Scientist: The surface this nanobody covers belongs to a Clp R domain-containing protein from the FCB group, and it combines greasy helix faces with loops rich in acidic residues. These are the two chains at the outset.
Target: MSLSEKSKALKGVAVAEARRLGHRYVGTEHLLLAVCLADDTRVRNALLSLDLDPDDLRSQVDAFLISSTKLESNEVIPVSPRALKALDNAALEAEEADAGKAEPEHVLLALMQDGEGVASRVLEVFGIDYASIRTALRGSG
Starting nanobody: DVQLVESGGGLVQPGGSLRLSCAASESISGILSLAWYRQGPGEQRELVAVILLDLRTYYADSVKGRFTISRDNAKNMVYLLMSNLRPEDTAVYYCNRPIRKPWGQGTQVTVSS

Folding the sequences together gives this model.
Amino acid sequence: MSLSEKSKALKGVAVAEARRLGHRYVGTEHLLLAVCLADDTRVRNALLSLDLDPDDLRSQVDAFLISSTKLESNEVIPVSPRALKALDNAALEAEEADAGKAEPEHVLLALMQDGEGVASRVLEVFGIDYASIRTALRGSG
Amino acid sequence: DVQLVESGGGLVQPGGSLRLSCAASESISGILSLAWYRQGPGEQRELVAVILLDLRTYYADSVKGRFTISRDNAKNMVYLLMSNLRPEDTAVYYCNRPIRKPWGQGTQVTVSS
């Protein structure tokens, strides 16, 4: 996996968020929340160019994912196969863009490419589509 | 940008029904997601219902089974049919594209005996 230090940190944040929310696995939705929490400059600028408030998006993604069940556990929380695939696809996105290691923007694009993932469906609920984000990232140099 | 104006609020007794309307200033036939939010006294604004362009819907657990969101793209209207209303449904209701500003004035719904 060819991930930048910022993108490697996303995995750790996603684990922490799944534990905080009482979820038993790390899914694409937790990676999405981690991307929002990272406040990456290119991601932030892309969202702002679409008139999306990054803090409001983070708050609403968080609220959308809240579970009523809390797990008190020091168990290892597994990363789902779909979330692992998204991370692999982020590395491929970066490679195809000649960007070196995957940055948070490549993780975001990979999450959105998977139309079957929870992250993709959450973003769709908020009216955010892949084409818009991809275009905004190209313009946010 | 599209302006969305809410109406149809009012005072209603517990168990009653109310239909909120949201009129758009422009065509909504290309808008992927439209939503109703509400903000109760001293509360943060919360998402109540969403309707997508392909008519899939999402509802907050607190209103599931009691509220129905719909959209009429030909009339540029979004509706929220609220049934079996409870005092805790008292709030200002807003119609908007999710995560976008500005918010409209909203329409007050008061559920009181």
């Amino acid at each position: 996996m060819s991930l930048s230090e910022k993108s490697k940190a996303l995995k750790g944040v996603a684990v922490a968020e799944a534990r905080r929310l009482g979820h038993r696995y790390v899914g694409t939705e937790h990676l999405l929340l981690a991307v929002c929490l990272a406040d990456d400059t290119r991601v932030r600028n892309a969202l702002l160019s679409l008139d999306l408030d990054p803090d409001d998006l983070r708050s609403q993604v968080d609220a959308f994912l809240i579970s009523s069940t809390k797990l008190e556990s020091n168990e290892v929380i597994p990363v789902s196969p779909r979330a692992l695939k998204a991370l692999d696809n982020a590395a491929l996105e970066a490679e195809e863009a000649d960007a070196g290691k995957a940055e948070p923007e490549h993780v975001l694009l990979a999450l959105m490419q998977d139309g079957e993932g929870v992250a993709s469906r959450v973003l769709e609920v908020f009216g955010i589509d892949y084409a818009s984000i991809r275009t905004a990232l190209r313009g946010s140099g | 940008d599209v302006q969305l104006v809410e109406s149809g609020g009012g005072l209603v007794q517990p168990g009653g029904s109310l239909r909120l309307s949201c009129a758009a200033s422009e065509s909504i036939s290309g808008i992927l997601s439209l939503a109703w939010y509400r903000q109760g006294p001293g509360e943060q604004r919360e998402l109540v219902a969403v309707i997508l362009l392909d008519l899939r819907t999402y509802y907050a657990d607190s209103v599931k089974g009691r509220f129905t969101i719909s959209r009429d793209n030909a009339k540029n209207m979004v509706y929220l049919l609220m049934s079996n209303l409870r005092p805790e449904d008292t709030a200002v209701y807003y119609c908007n594209r999710p995560i976008r500003k500005p918010w409209g004035q909203g329409t007050q719904v008061t559920v009181s005996s």
Which residues meet?

Colleague: On the target, L57, Q60, F64 and F126 give a mostly greasy helical surface, D51, L52 and D53 form a loop beside it, and E124 adds another negative charge. On the binder, CDR3 does much of the work. I99 rests against D56, L57, Q60 and F126, and P98 also touches F126. R100 lies along L52 while its side chain hydrogen-bonds to the backbone of F126 and G127, and K101 forms a salt bridge with D53. From CDR1, L32 covers G127 and the S33 side chain hydrogen-bonds to the backbone of V125. In CDR2, V50 meets V125, L52 leans on E124, R56 pairs with E124 and Y58 reaches F64. Framework Y37 bonds to Q60. Every structure here is a computer model, and every verdict on binding is read from such models, not from an experiment.

Scientist: The first mutant changes two neighbours in CDR3, P98->Y and R100->K. How does it fare?

Colleague: The pair is predicted to be strongly deleterious, so the starting nanobody remains the best design so far. P98 sits on the target's F126, and R100 holds L52 and the backbone of F126 and G127. With both replaced, the model offers no pose worth trusting. Lysine keeps the positive charge but has fewer groups for hydrogen bonding, which may be part of the problem; tyrosine's bulk may be another.

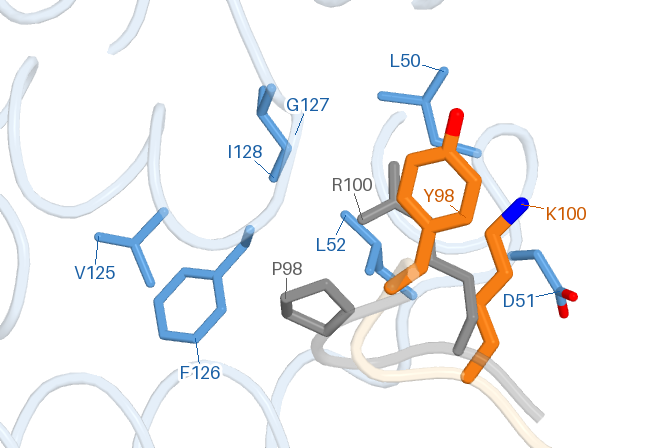
P98->Y and R100->K in close-up, old side chains gray, new ones orange, and target residues including L52, F126 and G127 blue. Here and below, any dashes link polar atoms that lie close in one sampled model; the text counts only contacts that most of the models share.

Scientist: Next, L32->R and S33->E in CDR1, together with P98->L in CDR3?

Colleague: Strongly deleterious, by prediction, and nothing is carried forward. L32 covers the target's G127, S33 bonds to the backbone of V125, and P98 touches F126. The new side chains cannot be placed with confidence. One plausible reason is that E33 brings a negative charge close to the target's E124, though three mutations at once leave the blame unassigned.

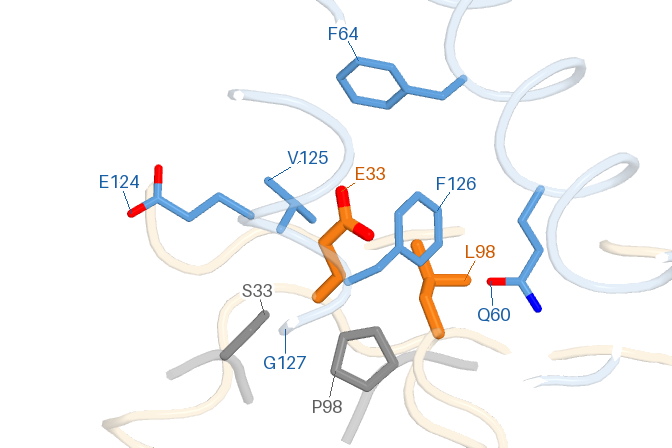
P98->L and S33->E in close-up, with target residues including E124, V125 and F126.

Scientist: What about S33->G with I99->L?

Colleague: This mutant, too, is predicted to be strongly deleterious, and the best design so far stays put. Glycine has no side chain, so the hydrogen bond from S33 to the backbone of V125 must go, which probably hurts. I99 fills the space against D56, L57, Q60 and F126. Leucine is just as greasy but branches differently, and whether that matters cannot be separated out, because the modelled interface is not dependable.

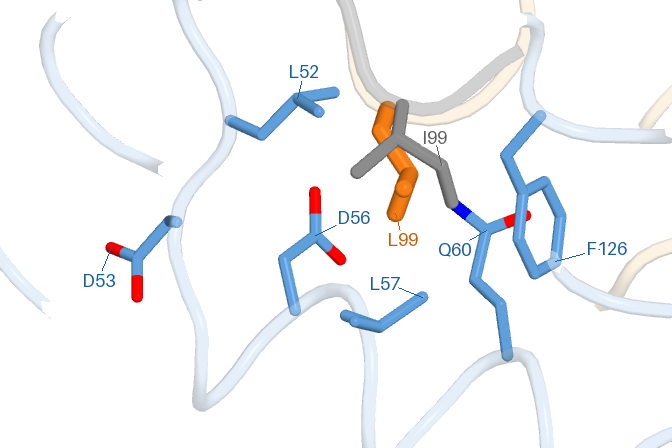
I99->L in close-up, with target residues including D56, L57, Q60 and F126.

Scientist: Then L52->G and R56->K, both in CDR2?

Colleague: That double mutant is predicted to be deleterious, plainly though less severely than the others, and it is dropped. Both original residues engage the target's E124, L52 by contact and R56 through a salt bridge. K56 could still offer a positive charge, so the greasy side chain missing at 52 is perhaps the larger loss. No reliable pose exists to check that.

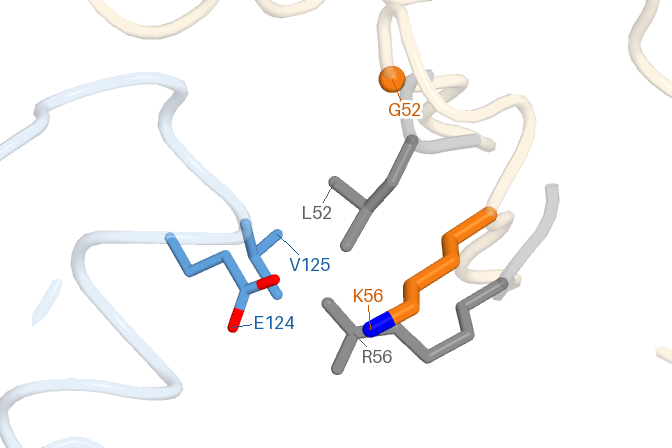
R56->K and L52->G in close-up, with the target's E124 and V125.

Scientist: And S33->A with I99->Y?

Colleague: The prediction is strongly deleterious, so the starting nanobody is still the best design so far. Alanine lacks the hydroxyl that S33 uses to bond to the backbone of V125. Tyrosine is larger and more polar than the isoleucine it replaces beside L57, Q60 and F126. Either change could be responsible, and the model commits to no clear arrangement.

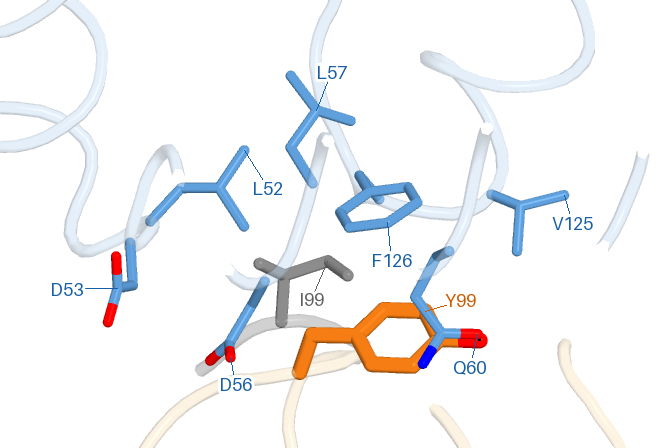
I99->Y in close-up, with target residues including L57, Q60, V125 and F126.

Scientist: Now a triple mutant: L32->I in CDR1, I99->A and K101->R in CDR3.

Colleague: It is predicted to be beneficial and becomes the best design so far, carrying all three mutations. I32 touches G127 and D129. A99 keeps only L57 from the old greasy contacts, but its backbone hydrogen-bonds to the backbone of D53. R101 merely grazes L48 and D51, where K101 had a salt bridge with D53. The contacts don't clearly explain the gain, and no single mutation can claim it.

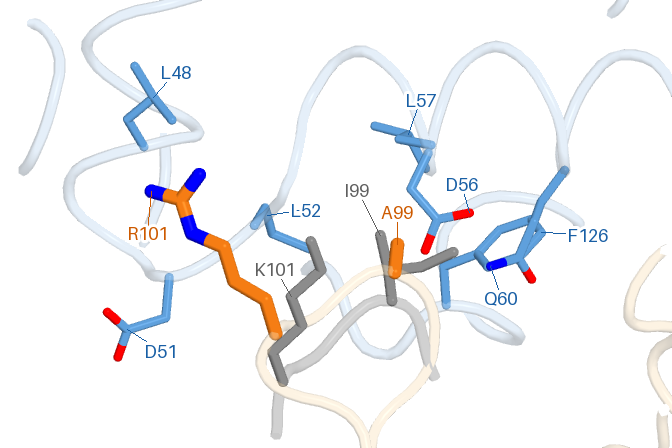
I99->A and K101->R in close-up, with target residues including D51, L57 and F126.

Scientist: From there, R56->Y and A99->N?

Colleague: Strongly deleterious, the models say, and the triple mutant stays in front. R56 pairs with the target's E124, and tyrosine has no positive charge to replace it. A99 sits against L57, where asparagine is a polar side chain next to a greasy one. Both may cost binding, but the new interface is too uncertain to show how.

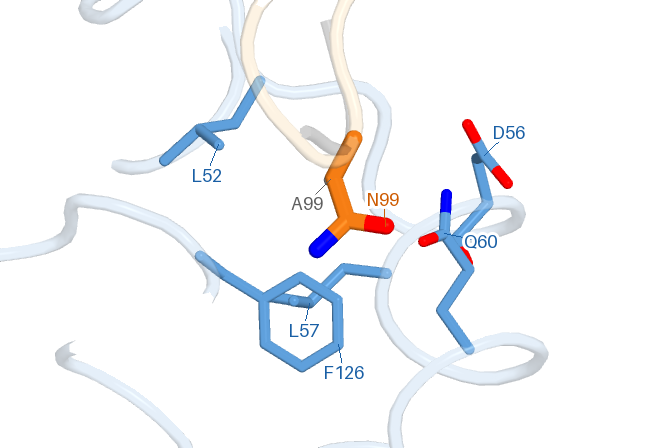
A99->N laid onto the earlier design's pose, with target residues including L57, Q60 and F126.

Scientist: How about S33->T, Y58->F and R100->I?

Colleague: The outcome is predicted to be strongly deleterious, and none of the three is kept. Y58 has no steady target contact in this design, so it is a less obvious suspect. T33 still has a hydroxyl, though it is bulkier than serine. I100 has neither the charge nor the hydrogen-bonding groups with which R100 holds the backbone of F126 and G127, and that is the likelier weakness. No trustworthy pose settles the matter.

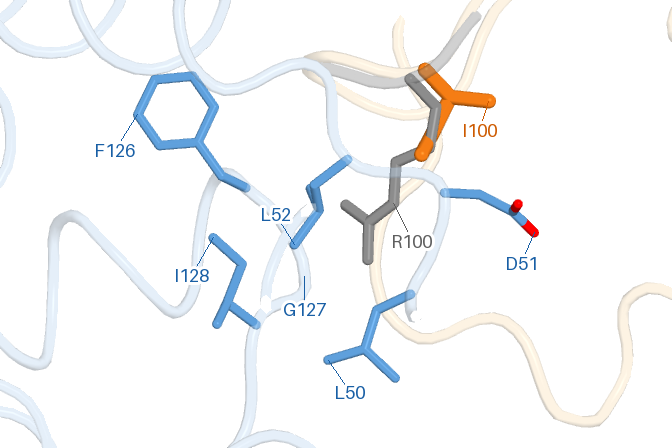
R100->I laid onto the earlier design's pose, with target residues including D51, L52, F126 and G127.

Scientist: Does A99->Y with R100->K do anything different?

Colleague: It is predicted to be strongly deleterious, leaving the best design so far unchanged. A99 is small and rests on L57, and R100 reaches D51 and L52 as well as its two backbone partners. Tyrosine may simply be too bulky here, while lysine again offers less hydrogen bonding than arginine. The two effects can't be told apart, since the binding mode is lost from view.

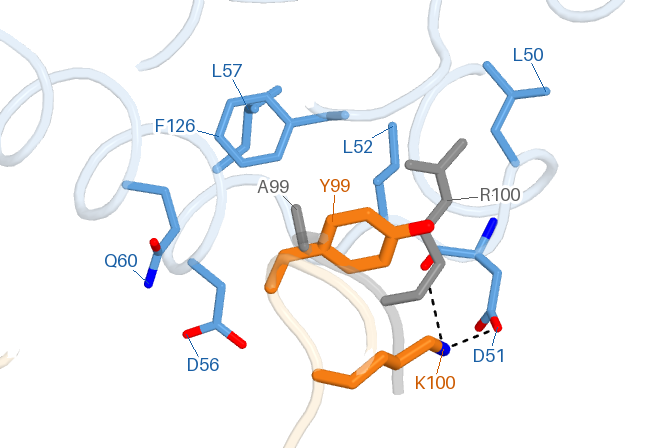
A99->Y and R100->K in close-up, with target residues including D51, L52, L57 and F126.

Scientist: L52->T and R100->M?

Colleague: Again the prediction is strongly deleterious, and the design to beat is the same. L52 leans on the target's E124, and threonine is smaller and less greasy. M100 is long but uncharged, so it probably can't stand in for arginine near D51 or at the backbone of F126 and G127. The model gives no firm placement for either.

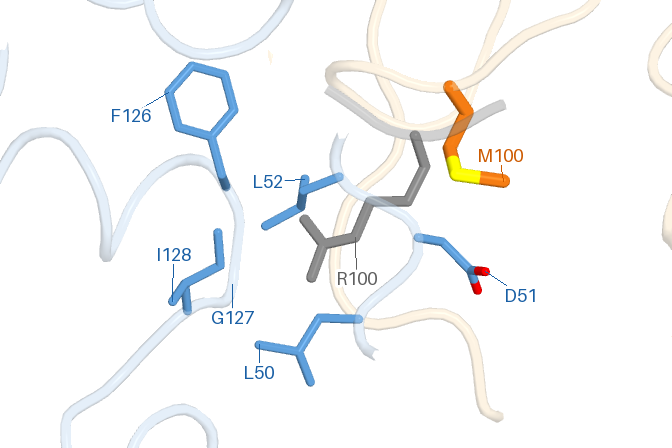
R100->M in close-up, with target residues including D51, L52, F126 and G127.

Scientist: And the small residues, A99->G and R100->S?

Colleague: This mutant is predicted to be strongly deleterious and goes no further. Glycine removes the little side chain that touches L57. Serine is short and uncharged, so it likely can't cover what R100 does at D51, L52 and the backbone beyond. What the loop does instead is not resolved.

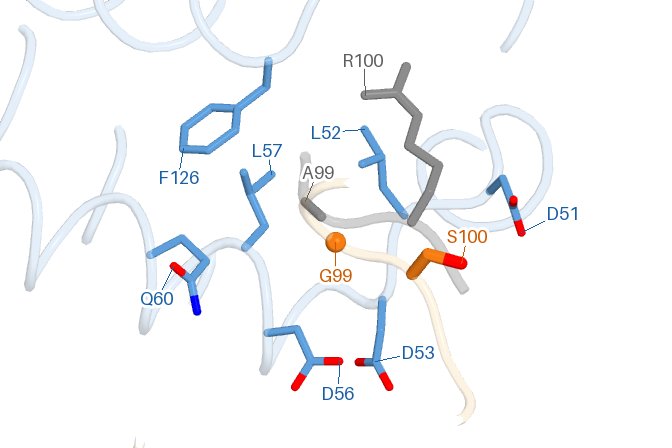
A99->G and R100->S in close-up, with target residues including D51, L52, D53 and L57.

Scientist: Next, V50->M in CDR2 and A99->V in CDR3.

Colleague: Together they are predicted to be beneficial, and this mutant is now the best design so far. V50 touches V125, whereas M50 lies against F64 and F126. V99 reaches L52, L57, Q60, F126 and I128, and keeps the backbone hydrogen bond with D53. There are losses: L52 and R56 let go of E124, and R100 leaves D51. More greasy contact probably outweighs them, though the two mutations aren't tested apart.

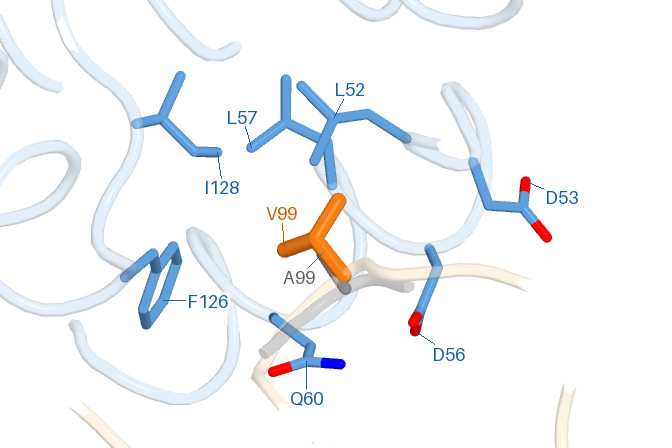
A99->V in close-up, with target residues including L52, L57, Q60, F126 and I128.

Scientist: Back in CDR1, I32->V and S33->N?

Colleague: Strongly deleterious is the prediction, and M50 and V99 stay in the lead without them. By now I32 only brushes E124, V125 and G127, so shortening it seems a modest change. S33 still bonds to the backbone of V125, and asparagine, though polar, is larger. That position is the likelier trouble, but with no dependable pose this is only a guess.

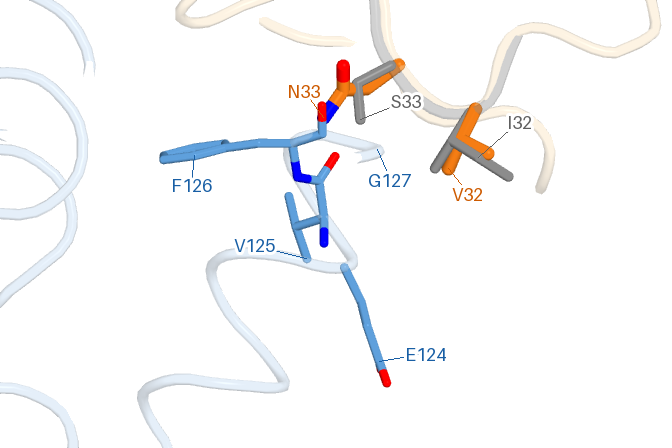
S33->N and I32->V laid onto the earlier design's pose, with the target's E124, V125, F126 and G127.

Scientist: I32->Q, paired with L55->G in CDR2?

Colleague: The pair is predicted to be beneficial, and both mutations are carried forward into a new best design so far. Q32's side chain hydrogen-bonds to the backbone of E124 and rests on G127, where I32 had only fleeting contact. Position 55 has no steady target contact before or after. The contacts therefore point to glutamine, although G55 isn't tested alone.

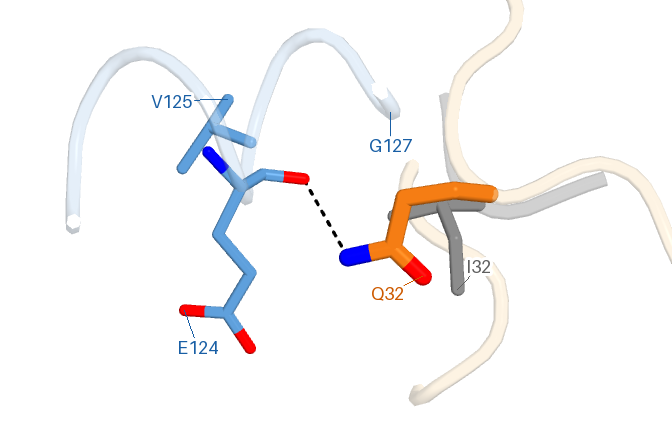
I32->Q in close-up, with the target's E124, V125 and G127.

Scientist: And on that design, L52->V, V99->F and R100->G?

Colleague: Predicted to be strongly deleterious, so the design with Q32 and G55 holds. V52 still touches V125. F99 covers much the same greasy surface and adds D56, but loses the backbone hydrogen bond with D53. G100 has no steady contact, so arginine's grip on L52 and on the backbone of F126 and G127 is gone. R101 gains a salt bridge with D56, which evidently doesn't compensate. Losing R100 is a likely cause, not a proven one.

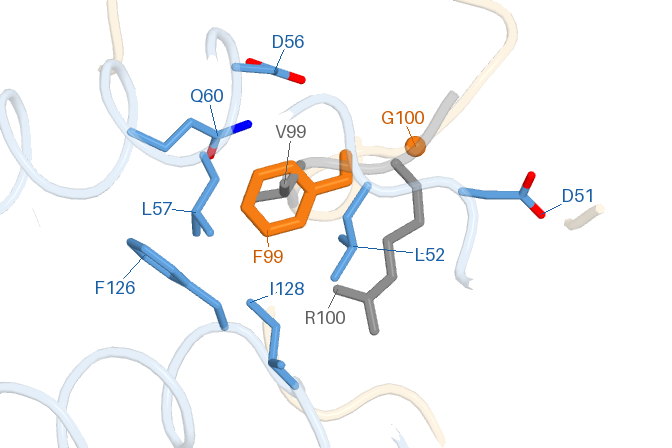
V99->F and R100->G in close-up, with target residues including L52, D56, L57, F126 and I128.

Scientist: So which design is the best overall, and how does it differ from the start?

Colleague: It is the mutant that brings in Q32 and G55, on top of M50, V99 and R101. Against the starting nanobody, those five mutations together are predicted to be strongly beneficial.
Best design: DVQLVESGGGLVQPGGSLRLSCAASESISGIQSLAWYRQGPGEQRELVAMILLDGRTYYADSVKGRFTISRDNAKNMVYLLMSNLRPEDTAVYYCNRPVRRPWGQGTQVTVSS

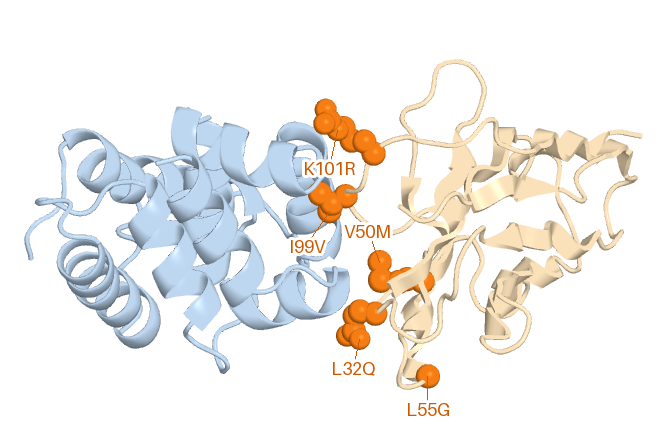
The whole final complex, target pale blue and binder pale orange, with the side chains that differ from the start as orange spheres.

Scientist: What does this target want from a binder, then?

Colleague: The predictions favor a greasy, mid-sized side chain at 99, set among L52, L57, Q60, F126 and I128. Valine serves best here; alanine is workable, while glycine, asparagine, leucine, tyrosine and phenylalanine all appear in deleterious mutants, always with company. At 100 they favor arginine, for its contact with L52 and its bonds to the backbone of F126 and G127. Lysine, isoleucine, methionine, serine and glycine all fail there, though never alone.

Position 33 favors serine, bonded to the backbone of V125. Glycine, alanine, threonine, asparagine and glutamate each sit in a failed mutant, so even close relatives are risky. Position 32 is more flexible: isoleucine and then glutamine arrive in beneficial mutants, arginine and valine in deleterious ones. A long greasy residue suits 50, where methionine meets F64 and F126. Leucine at 52 and proline at 98 are best left alone, with the caution that their replacements are only tested in combination.

The salt bridge from R56 to E124 looks dispensable, since the best design lacks it. As for what to avoid, the predictions speak against trading away R100 or S33, and against polar or oversized side chains at 99. With D51, D53, D56 and E124 nearby, extra negative charge on the binder is also a poor bet, though only E33 tests that, and not by itself.